A surface built from a helix and neighbouring strands poses a problem of fit: its nonpolar side chains need covering, its glycines and alanines offer little to hold, and any polar group that becomes buried needs a partner. The target here is a DUF1508 domain-containing protein from Orrella dioscoreae, and the binder is a nanobody. All structures and binding effects come from computation, not measurement.

Target sequence: MDSKRIDSSIGLTVGQGDAGKWEWRINRLKEDGTPGELLGAEQGYDTETEAHQAGQVARGLLGASAA

Starting nanobody: QVQLVESGGGPVEAGGSLRLSCAASGRPFENYAIAWFRQAPGKEREFLSVLDGREGEASIADSVKGRFTMSRDPAKITVYLQMNGLKPEDTAVYYCAAVDLRPSGVSIFSLAHFDWGQGTQVTVSS

Predicted complex (target, then binder):
């Protein structure tokens, strides 16, 4: 039985900062599903949609790189 | 600024296949990634895949993994989305987008805005 990439799972979160700008963060997920090592982040997006779309692309690029 | 033109959409019967093309121009291909998204009526845009212009491996969203694959033709600066086993729920406008590959802060890349194509309609009949 292989849990072969559970430790390398990556999670995307999108949030709004103090100045009302949006950001994404990508963390390696721990076994319990909570965020661990920060793998990438960017802030300064004008809208949640822009941050989310950028974050989804970032997650895909980090996932391809990790493979 | 990268100019993008999608093509290859159209009607298709369930179980069929289509290959979408995204022709990109304006900047060297190694400086950006190409992503595919789709948007069904009444839904938000859904991420499907991304390919790094510097390396050949694509990342495919779990919802379509095993049915969709992404590839490129570097000689023509064209990226493809091969869609197999199409279902009526795959009906959507499919978009490609260019994403600048510049690292910043703790990230591998930095992106403020995408360059989007105009989209191509895929309609899967049952």
């Amino acid at each position: 039985m292989d849990s072969k990439r559970i430790d390398s799972s990556i999670g995307l979160t999108v949030g709004q900062g103090d100045a009302g700008k949006w950001e994404w963060r990508i963390n390696r997920l721990k076994e319990d599903g909570t965020p661990g090592e920060l793998l990438g982040a960017e802030q300064g997006y004008d809208t949640e949609t822009e941050a989310h779309q950028a974050g989804q692309v970032a997650r895909g690029l980090l996932g391809a790189s990790a493979a | 600024q990268v100019q993008l033109v999608e093509s290859g959409g159209g009607p298709v019967e369930a179980g069929g296949s289509l290959r979408l093309s995204c022709a990109a121009s304006g900047r060297p291909f190694e400086n950006y990634a190409i992503a595919w998204f789709r948007q069904a009526p009444g839904k938000e845009r859904e991420f499907l895949s991304v390919l790094d212009g510097r390396e050949g491996e694509a990342s495919i969203a779990d919802s379509v993994k095993g049915r969709f694959t992404m590839s490129r033709d570097p000689a023509k600066i064209t990226v493809y989305l091969q869609m197999n086993g199409l279902k009526p729920e795959d009906t959507a406008v499919y978009y490609c987008a260019a994403v600048d590959l510049r690292p910043s802060g703790v990230s591998i890349f930095s992106l403020a805005h995408f360059d989007w194509g105009q989209g191509t309609q895929v309609t899967v009949s049952s």

Numbering runs sequentially along each chain, not by an antibody scheme. Each candidate carries substitutions in the incumbent, the best binder so far, and is compared with it. At the start, binder framework residues Phe37, Phe47 and Trp116 rest on the target helix around Gln53 and Val57, with the CDR loops alongside.

## Candidate 1

With A33G/S107V/S110Y/F114G, binding is likely looser than the incumbent's. The glycines remove CDR1 Ala33 from target Leu61 and CDR3 Phe114 from target Gln53, Ala54 and Val57. The pose shifts, and binder Val107 and Tyr110 only graze the target, apparently too little to replace the lost helix cover.

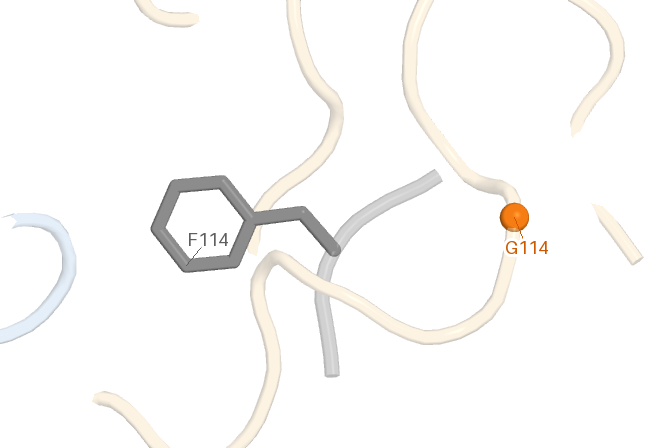
F114G with the old binder laid onto the new pose, old side chain gray and new orange; target residues, blue in these close-ups, are too distant to be drawn. Each close-up shows one of several predicted models, with close polar atoms joined by dashes; the text follows the consensus of the predictions, so the two can differ.

## Candidate 2

F109W/A112L yields a binder predicted to grip more firmly. In CDR3, Phe109 lay against target Trp24, Ala58 and Leu61; Trp109 exchanges Trp24 for Leu62. Ala112 merely brushed target Tyr45, whereas Leu112 covers Glu42, Gly44 and Tyr45. The pose shifts, and binder Leu111 also reaches target Ala58. The larger side chains probably bury more surface, and both are carried forward.

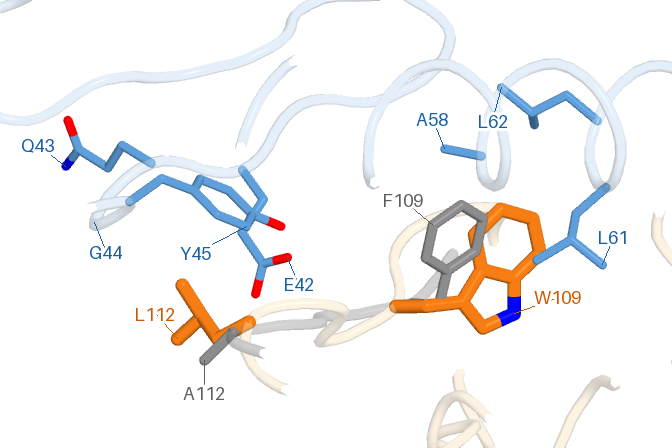
F109W/A112L with target Glu42, Gln43, Gly44, Tyr45, Ala58, Leu61 and Leu62.

## Candidate 3

Against the incumbent, E55G/E57I/A58T/L112A is predicted to bind more weakly. In CDR2, Gly55 loses a faint contact, while Ile57 settles on target Ala64 and Thr58 grazes it. Binder Val99 meets target Val57 in the shifted pose. Ala112, however, abandons the target strand at Glu42, Gly44 and Tyr45, which plausibly outweighs these gains.

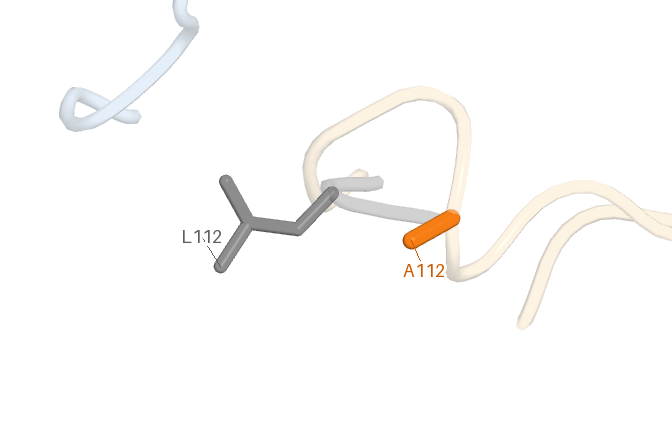
L112A with the old binder laid onto the new pose and no target residue near enough to draw.

## Candidate 4

For V50S/L111V/L112N/F114Y, modelled binding is far looser. No reliable pose emerges, so only the old contacts are known. Binder Val50 covered target Gly60 and Leu61, Leu111 and Phe114 lay on the helix, and Leu112 lay on the strand. Making three of these nonpolar residues more polar and shortening the fourth may weaken several supports at once.

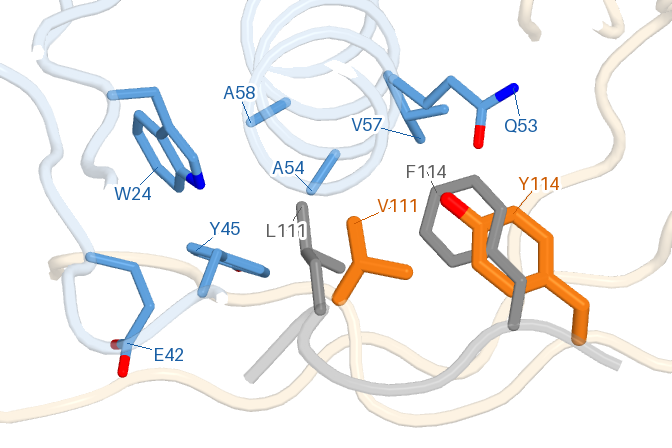
L111V/F114Y with target Trp24, Glu42, Tyr45, Gln53, Ala54, Val57 and Ala58.

## Candidate 5

V50F/A58P/S107A/S110G gives a binder expected to hold much less firmly. Its placement is uncertain. Binder positions 58 and 107 had no lasting contact, but Gly110 lacks the hydroxyl of Ser110, which hydrogen-bonded to target Glu42. Phenylalanine might crowd target Gly60 and Leu61, and proline might distort CDR2; these possibilities cannot be separated.

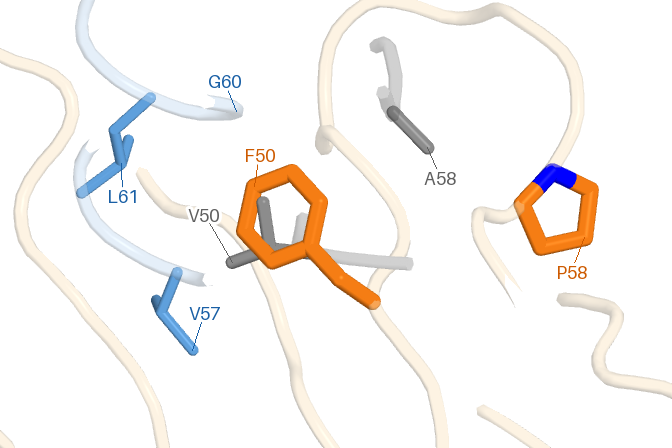
Binder V50F/A58P with target Val57, Gly60 and Leu61.

## Candidate 6

Relative to the incumbent, D52K/E57S/L101V/W109D binds more weakly in the prediction. Binder positions 52, 57 and 101 remain marginal contacts. Asp109 loses the tryptophan's hold on target Ala58, Leu61 and Leu62, a nonpolar patch ill suited to a carboxylate. The pose shifts, binder Val99 gains target Val57, and binder Leu112 leaves target Gly44 and Tyr45.

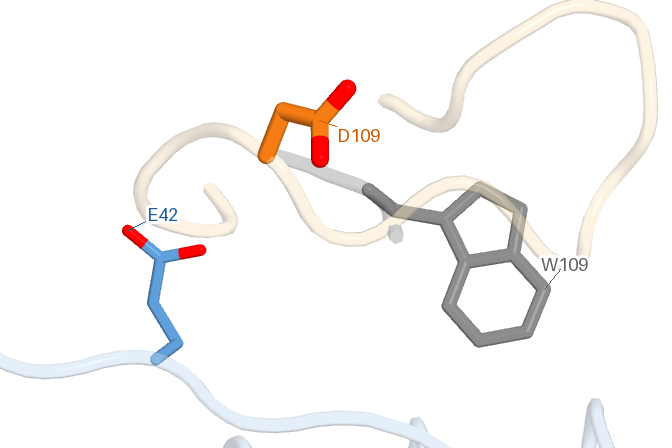
W109D near target Glu42, with the old binder laid onto the new pose.

## Candidate 7

With V50L/V99A/S110G/F114H, binding is likely much looser. The complex cannot be modelled with confidence. The substitutions remove the serine that bonded to target Glu42, shorten a residue grazing target Val57, and put a polar ring where Phe114 covered the helix. Smaller and larger replacements of binder Val50 have now accompanied large predicted losses, though never alone.

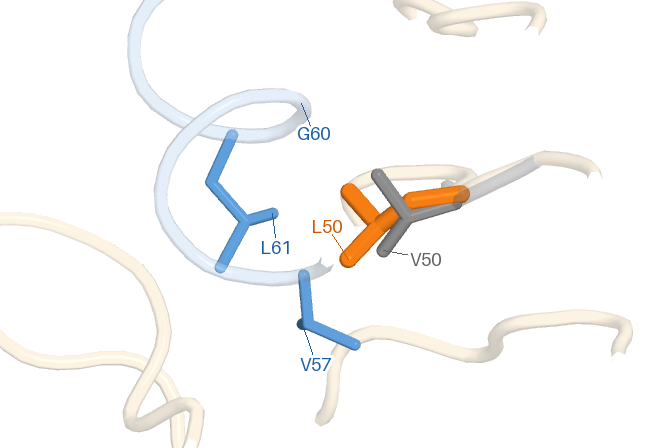
V50L with target Val57, Gly60 and Leu61, the variant laid onto the earlier design's pose.

## Candidate 8

S107P/S110P produces a binder predicted to grip less firmly. Position 107 stays clear of the target. Pro110 only skims target Glu42, where serine made a hydrogen bond, and binder Leu112 slips off target Gly44. The prolines seem to restrict CDR3 without supplying new packing.

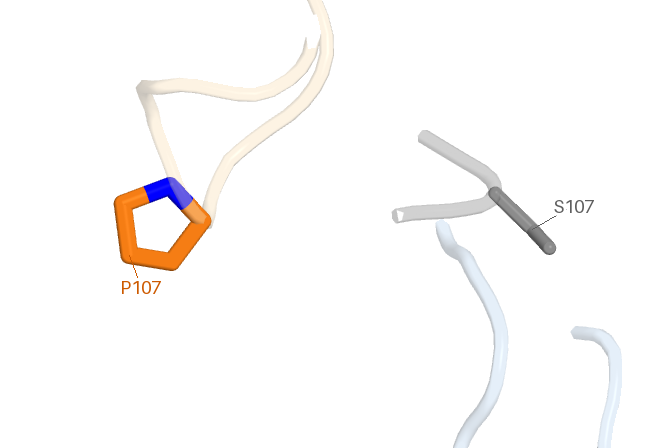
S107P with the old binder laid onto the new pose and no target residue within drawing range.

## Candidate 9

Compared with the incumbent, S107P/I108F/S110P/L111G is predicted to bind more tightly. The pose shifts: Pro107 now meets target Leu61 and Leu62, and Pro110 trades the Glu42 hydrogen bond for packing on target Trp24, Val57 and Ala58. Gly111 gives up the leucine's helix contacts, and its backbone bonds to target Tyr45 instead of Glu42. Phe108 grazes target Leu61, while binder Trp109 gains target Trp24, Ile26 and Gly40.

The same prolines fared worse without I108F/L111G, so their value depends on context. Glycine may provide the room and flexibility to seat them. All four substitutions are kept.

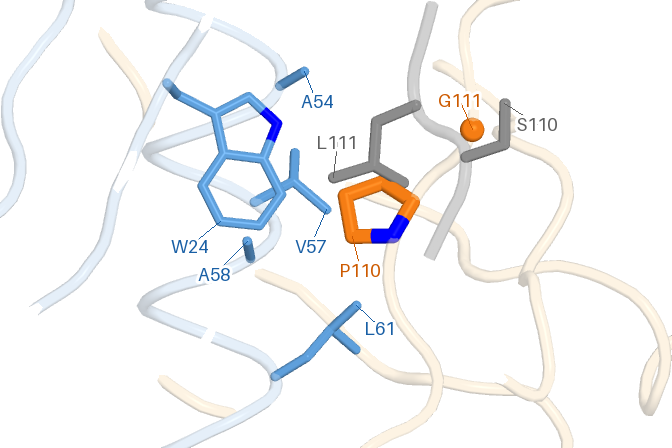
S110P/L111G with target Trp24, Ala54, Val57, Ala58 and Leu61, the old binder laid onto the new pose.

## Candidate 10

For W109F/G111P, computed binding is far looser. Phe109 retains only target Trp24 from the tryptophan's broad footprint. Pro111, which has no amide hydrogen, rests on target Glu42 and loses the backbone bond to Tyr45. Binder Leu112 takes over that bond in the shifted pose, but Pro110 loses its packing, suggesting that these loop residues depend on one another.

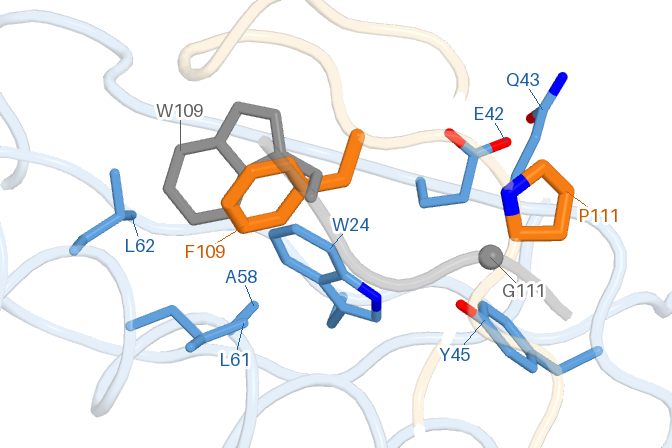
W109F/G111P with target Trp24, Glu42, Gln43, Tyr45, Ala58, Leu61 and Leu62.

## Candidate 11

P110V/L112S yields a binder expected to hold less firmly. Val110 bonds through its backbone to target Tyr45 and packs on Ala54 and Ala58, but leaves Trp24 and Val57. Ser112 keeps target Tyr45 but not Gly44. As the pose shifts, binder Phe108 gains target Leu61, and Trp109 exchanges target Trp24, Ile26 and Gly40 for packing and a hydrogen bond at Glu42. The polar gain apparently does not repay the lost burial.

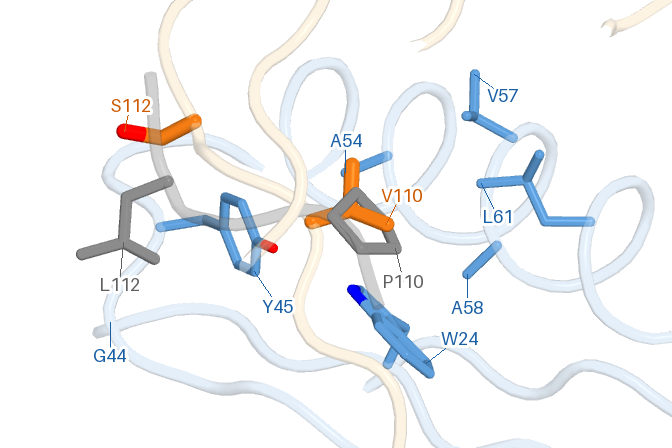
P110V/L112S with target Trp24, Gly44, Tyr45, Ala54, Val57, Ala58 and Leu61.

## Candidate 12

Against the incumbent, A33L/W109Y/L112I/F114Y is predicted to bind far more weakly. No dependable pose results. Binder Ala33 only brushed target Leu61, but the other positions covered the strands and helix. Added hydroxyls and altered branching look conservative, yet may fit these surfaces poorly; no single cause can be assigned.

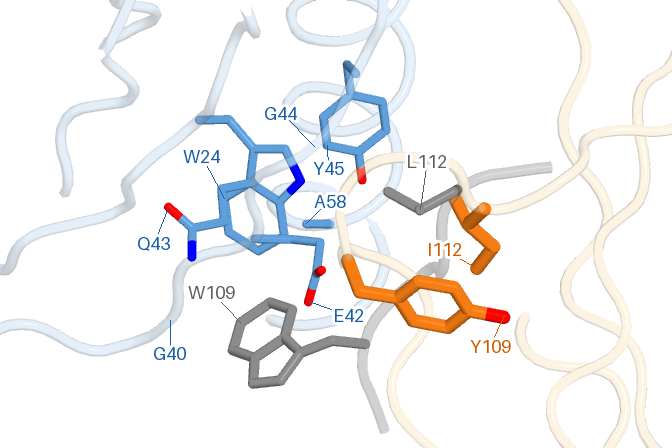
W109Y/L112I with target Trp24, Gly40, Glu42, Gln43, Gly44, Tyr45 and Ala58, the variant laid onto the earlier design's pose.

## Candidate 13

With S59T/F108L/G111L/F114W, binding is likely much looser. Thr59 hydrogen-bonds to the backbone of target Gly60 but leaves Ala64, and Trp114 keeps the phenylalanine's partners. In the shifted pose, Leu108 takes target Ala58 and Leu62, while Leu111 packs on target Trp24, Ala54 and Ala58 and moves its backbone bond from Tyr45 to Glu42. Binder Trp109 loses target Ile26, Ala58 and Leu62, so the leucines may be displacing a better anchor.

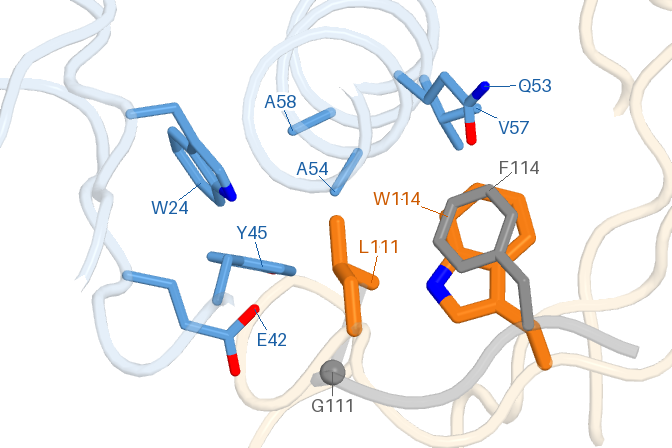
F114W/G111L with target Trp24, Glu42, Tyr45, Gln53, Ala54, Val57 and Ala58.

## Candidate 14

A33S/R102G/P110A/G111N gives a binder predicted to grip far less firmly. Ser33 still skims target Leu61, but Gly102 forfeits the arginine's salt bridge to target Glu42. Ala110 swaps the proline's packing for a backbone bond to that glutamate, and Asn111 loses the bond to target Tyr45. The pose moves, drawing binder Trp109 off target Ile26 and Leu112 from the strand onto target Ala54, which suggests a broadly unseated CDR3.

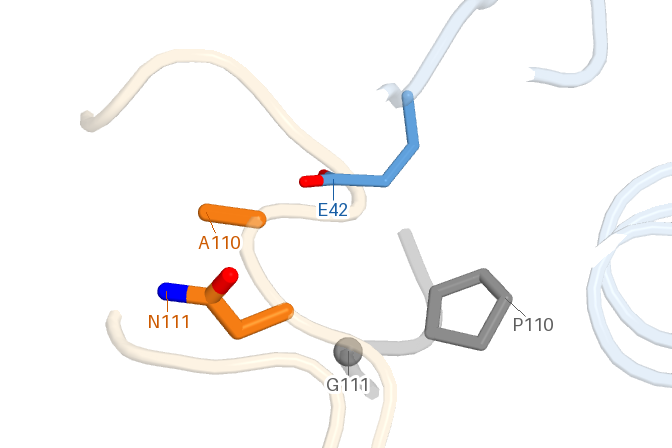
P110A/G111N near target Glu42, with the old binder laid onto the new pose.

## Candidate 15

Relative to the incumbent, A33I/E57L/L101Y/F114H binds far more weakly in the model. Ile33 gains packing on target Leu61, and Leu57 on target Ser65 and Ala66, while Tyr101 loses a faint contact. His114 leaves target Ala54 and Val57 and merely grazes Glu50. Binder Trp109 and Pro110 also shed contacts as the pose shifts, so peripheral gains seem unable to offset central losses.

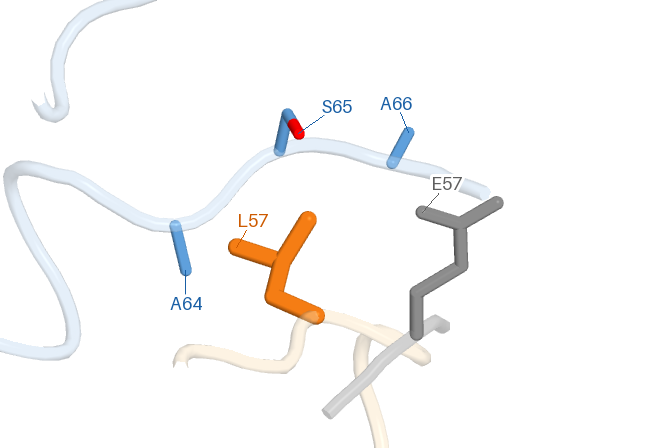
E57L with target Ala64, Ser65 and Ala66, the old binder laid onto the new pose.

## Candidate 16

For W109F/P110S, predicted binding is much looser. Both residues formerly packed between the target helix and Trp24. In the shifted pose, Phe109 just brushes target Tyr45 and Ala54, Ser110 has no lasting partner, and binder Gly111 loses its backbone bond. Binder Ala33 gains target Leu61, probably a small return for so much uncovered surface.

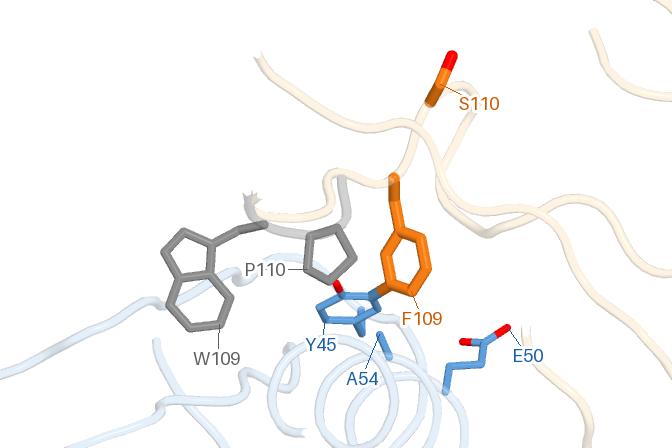
W109F/P110S with target Tyr45, Glu50 and Ala54, the old binder laid onto the new pose.

## Candidate 17

S59H/L101I yields a binder expected to grip less firmly. His59 keeps target Gly60 but loses Ala64, perhaps because a ring sits less closely than serine against these small residues. Ile101 grazes target Leu61 as leucine did. Binder Trp109 also loses target Ile26, a change that the local contacts do not explain.

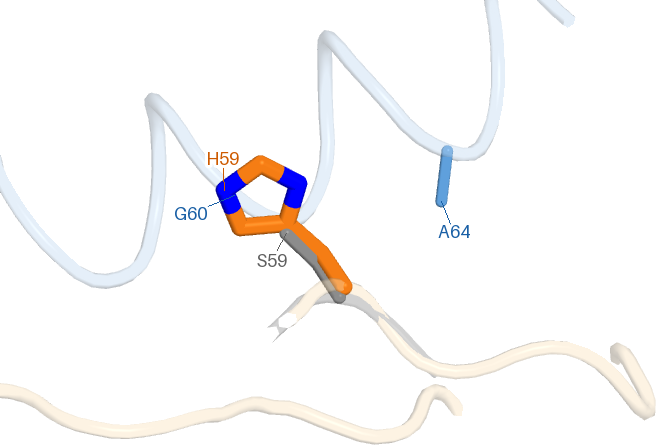
S59H with target Gly60 and Ala64.

## Candidate 18

Compared with the incumbent, E57T/P107W is predicted to bind more tightly. Binder Glu57 only brushed target Ala64 and Ala67; the shorter, neutral Thr57 packs on Ala64 and hydrogen-bonds to its backbone. Trp107 keeps the proline's contact with target Leu62 and trades Leu61 for Ile6. Binder Ala33 and Leu101 now cover target Leu61, and Ser59 moves its packing from target Gly60 to Gly63. Either substitution could account for the gain, and both are carried forward.

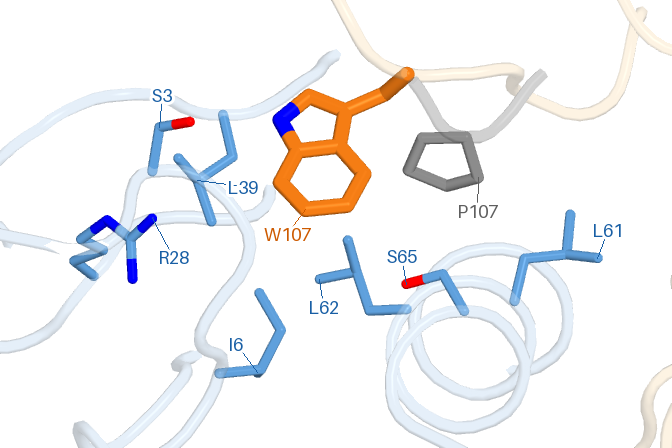
P107W with target Ser3, Ile6, Arg28, Leu39, Leu61, Leu62 and Ser65.

## Candidate 19

With W107V/P110R, binding is likely far looser. Val107 leaves target Ile6 and Leu62 and only grazes Gly40 and Ala41. Arg110 skims target Glu42 without a salt bridge, abandoning the nonpolar site that proline filled. The shifted pose brings binder Phe114 onto target Gln53, but Leu101 loses target Leu61 and Trp109 loses target Ile26. Reduced nonpolar burial is the probable cost.

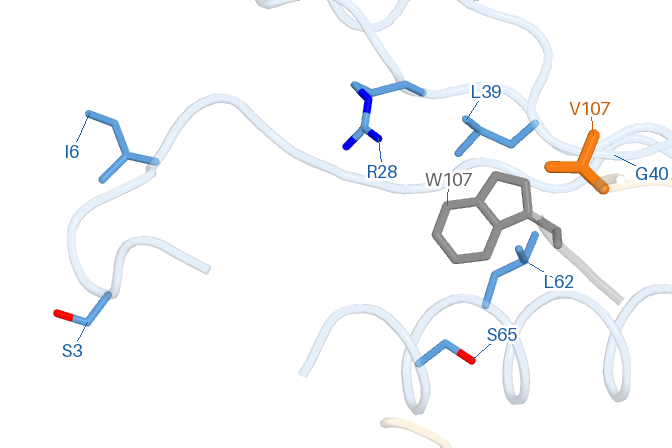
W107V with target Ser3, Ile6, Arg28, Leu39, Gly40, Leu62 and Ser65.

## The final design

Candidate 18 is the best overall, with a confidently modelled interface and far stronger predicted binding than the starting nanobody. It differs from the start by E57T/S107W/I108F/F109W/S110P/L111G/A112L.

Final sequence: QVQLVESGGGPVEAGGSLRLSCAASGRPFENYAIAWFRQAPGKEREFLSVLDGREGTASIADSVKGRFTMSRDPAKITVYLQMNGLKPEDTAVYYCAAVDLRPSGVWFWPGLHFDWGQGTQVTVSS

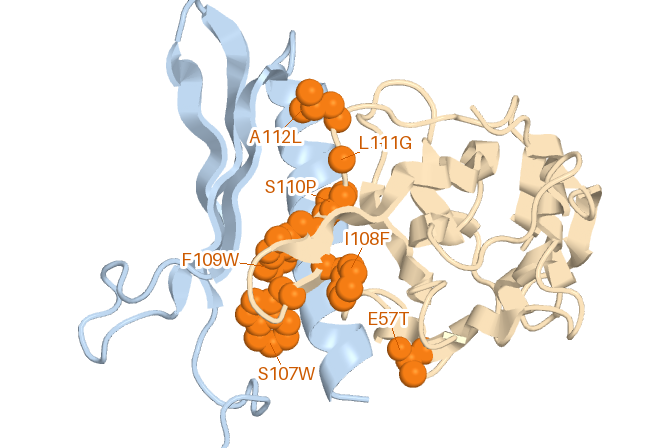
The whole final complex, with the target pale blue, the binder pale orange and side chains that differ from the start as orange spheres.

## What the target asks of a binder

The predictions favor a nonpolar CDR3 spanning helix and strands. Binder Trp109 covers target Trp24, Ile26, Gly40, Ala58 and Leu62; Pro110 fits against target Trp24, Val57 and Ala58; and Trp107 extends the cover to target Ile6. Glycine at binder position 111 appears to accommodate this arrangement, with Leu112 lying on target Glu42 and Tyr45.

Along the target helix, the models favor retaining binder Phe114 and Val50, beside the untested framework contacts of Phe37, Phe47 and Trp116. Small hydroxyl-bearing residues suit the helix end, where binder Thr57 and Ser59 bond to the backbones of target Ala64 and Gly60.

The predictions disfavor smaller or charged residues at binder position 109, polar residues at 110, shortening at 112, and replacing Val50 or Phe114. They also disfavor new contacts that come at the expense of Trp109's packing. Because every candidate combines substitutions, these preferences are best supported as a set.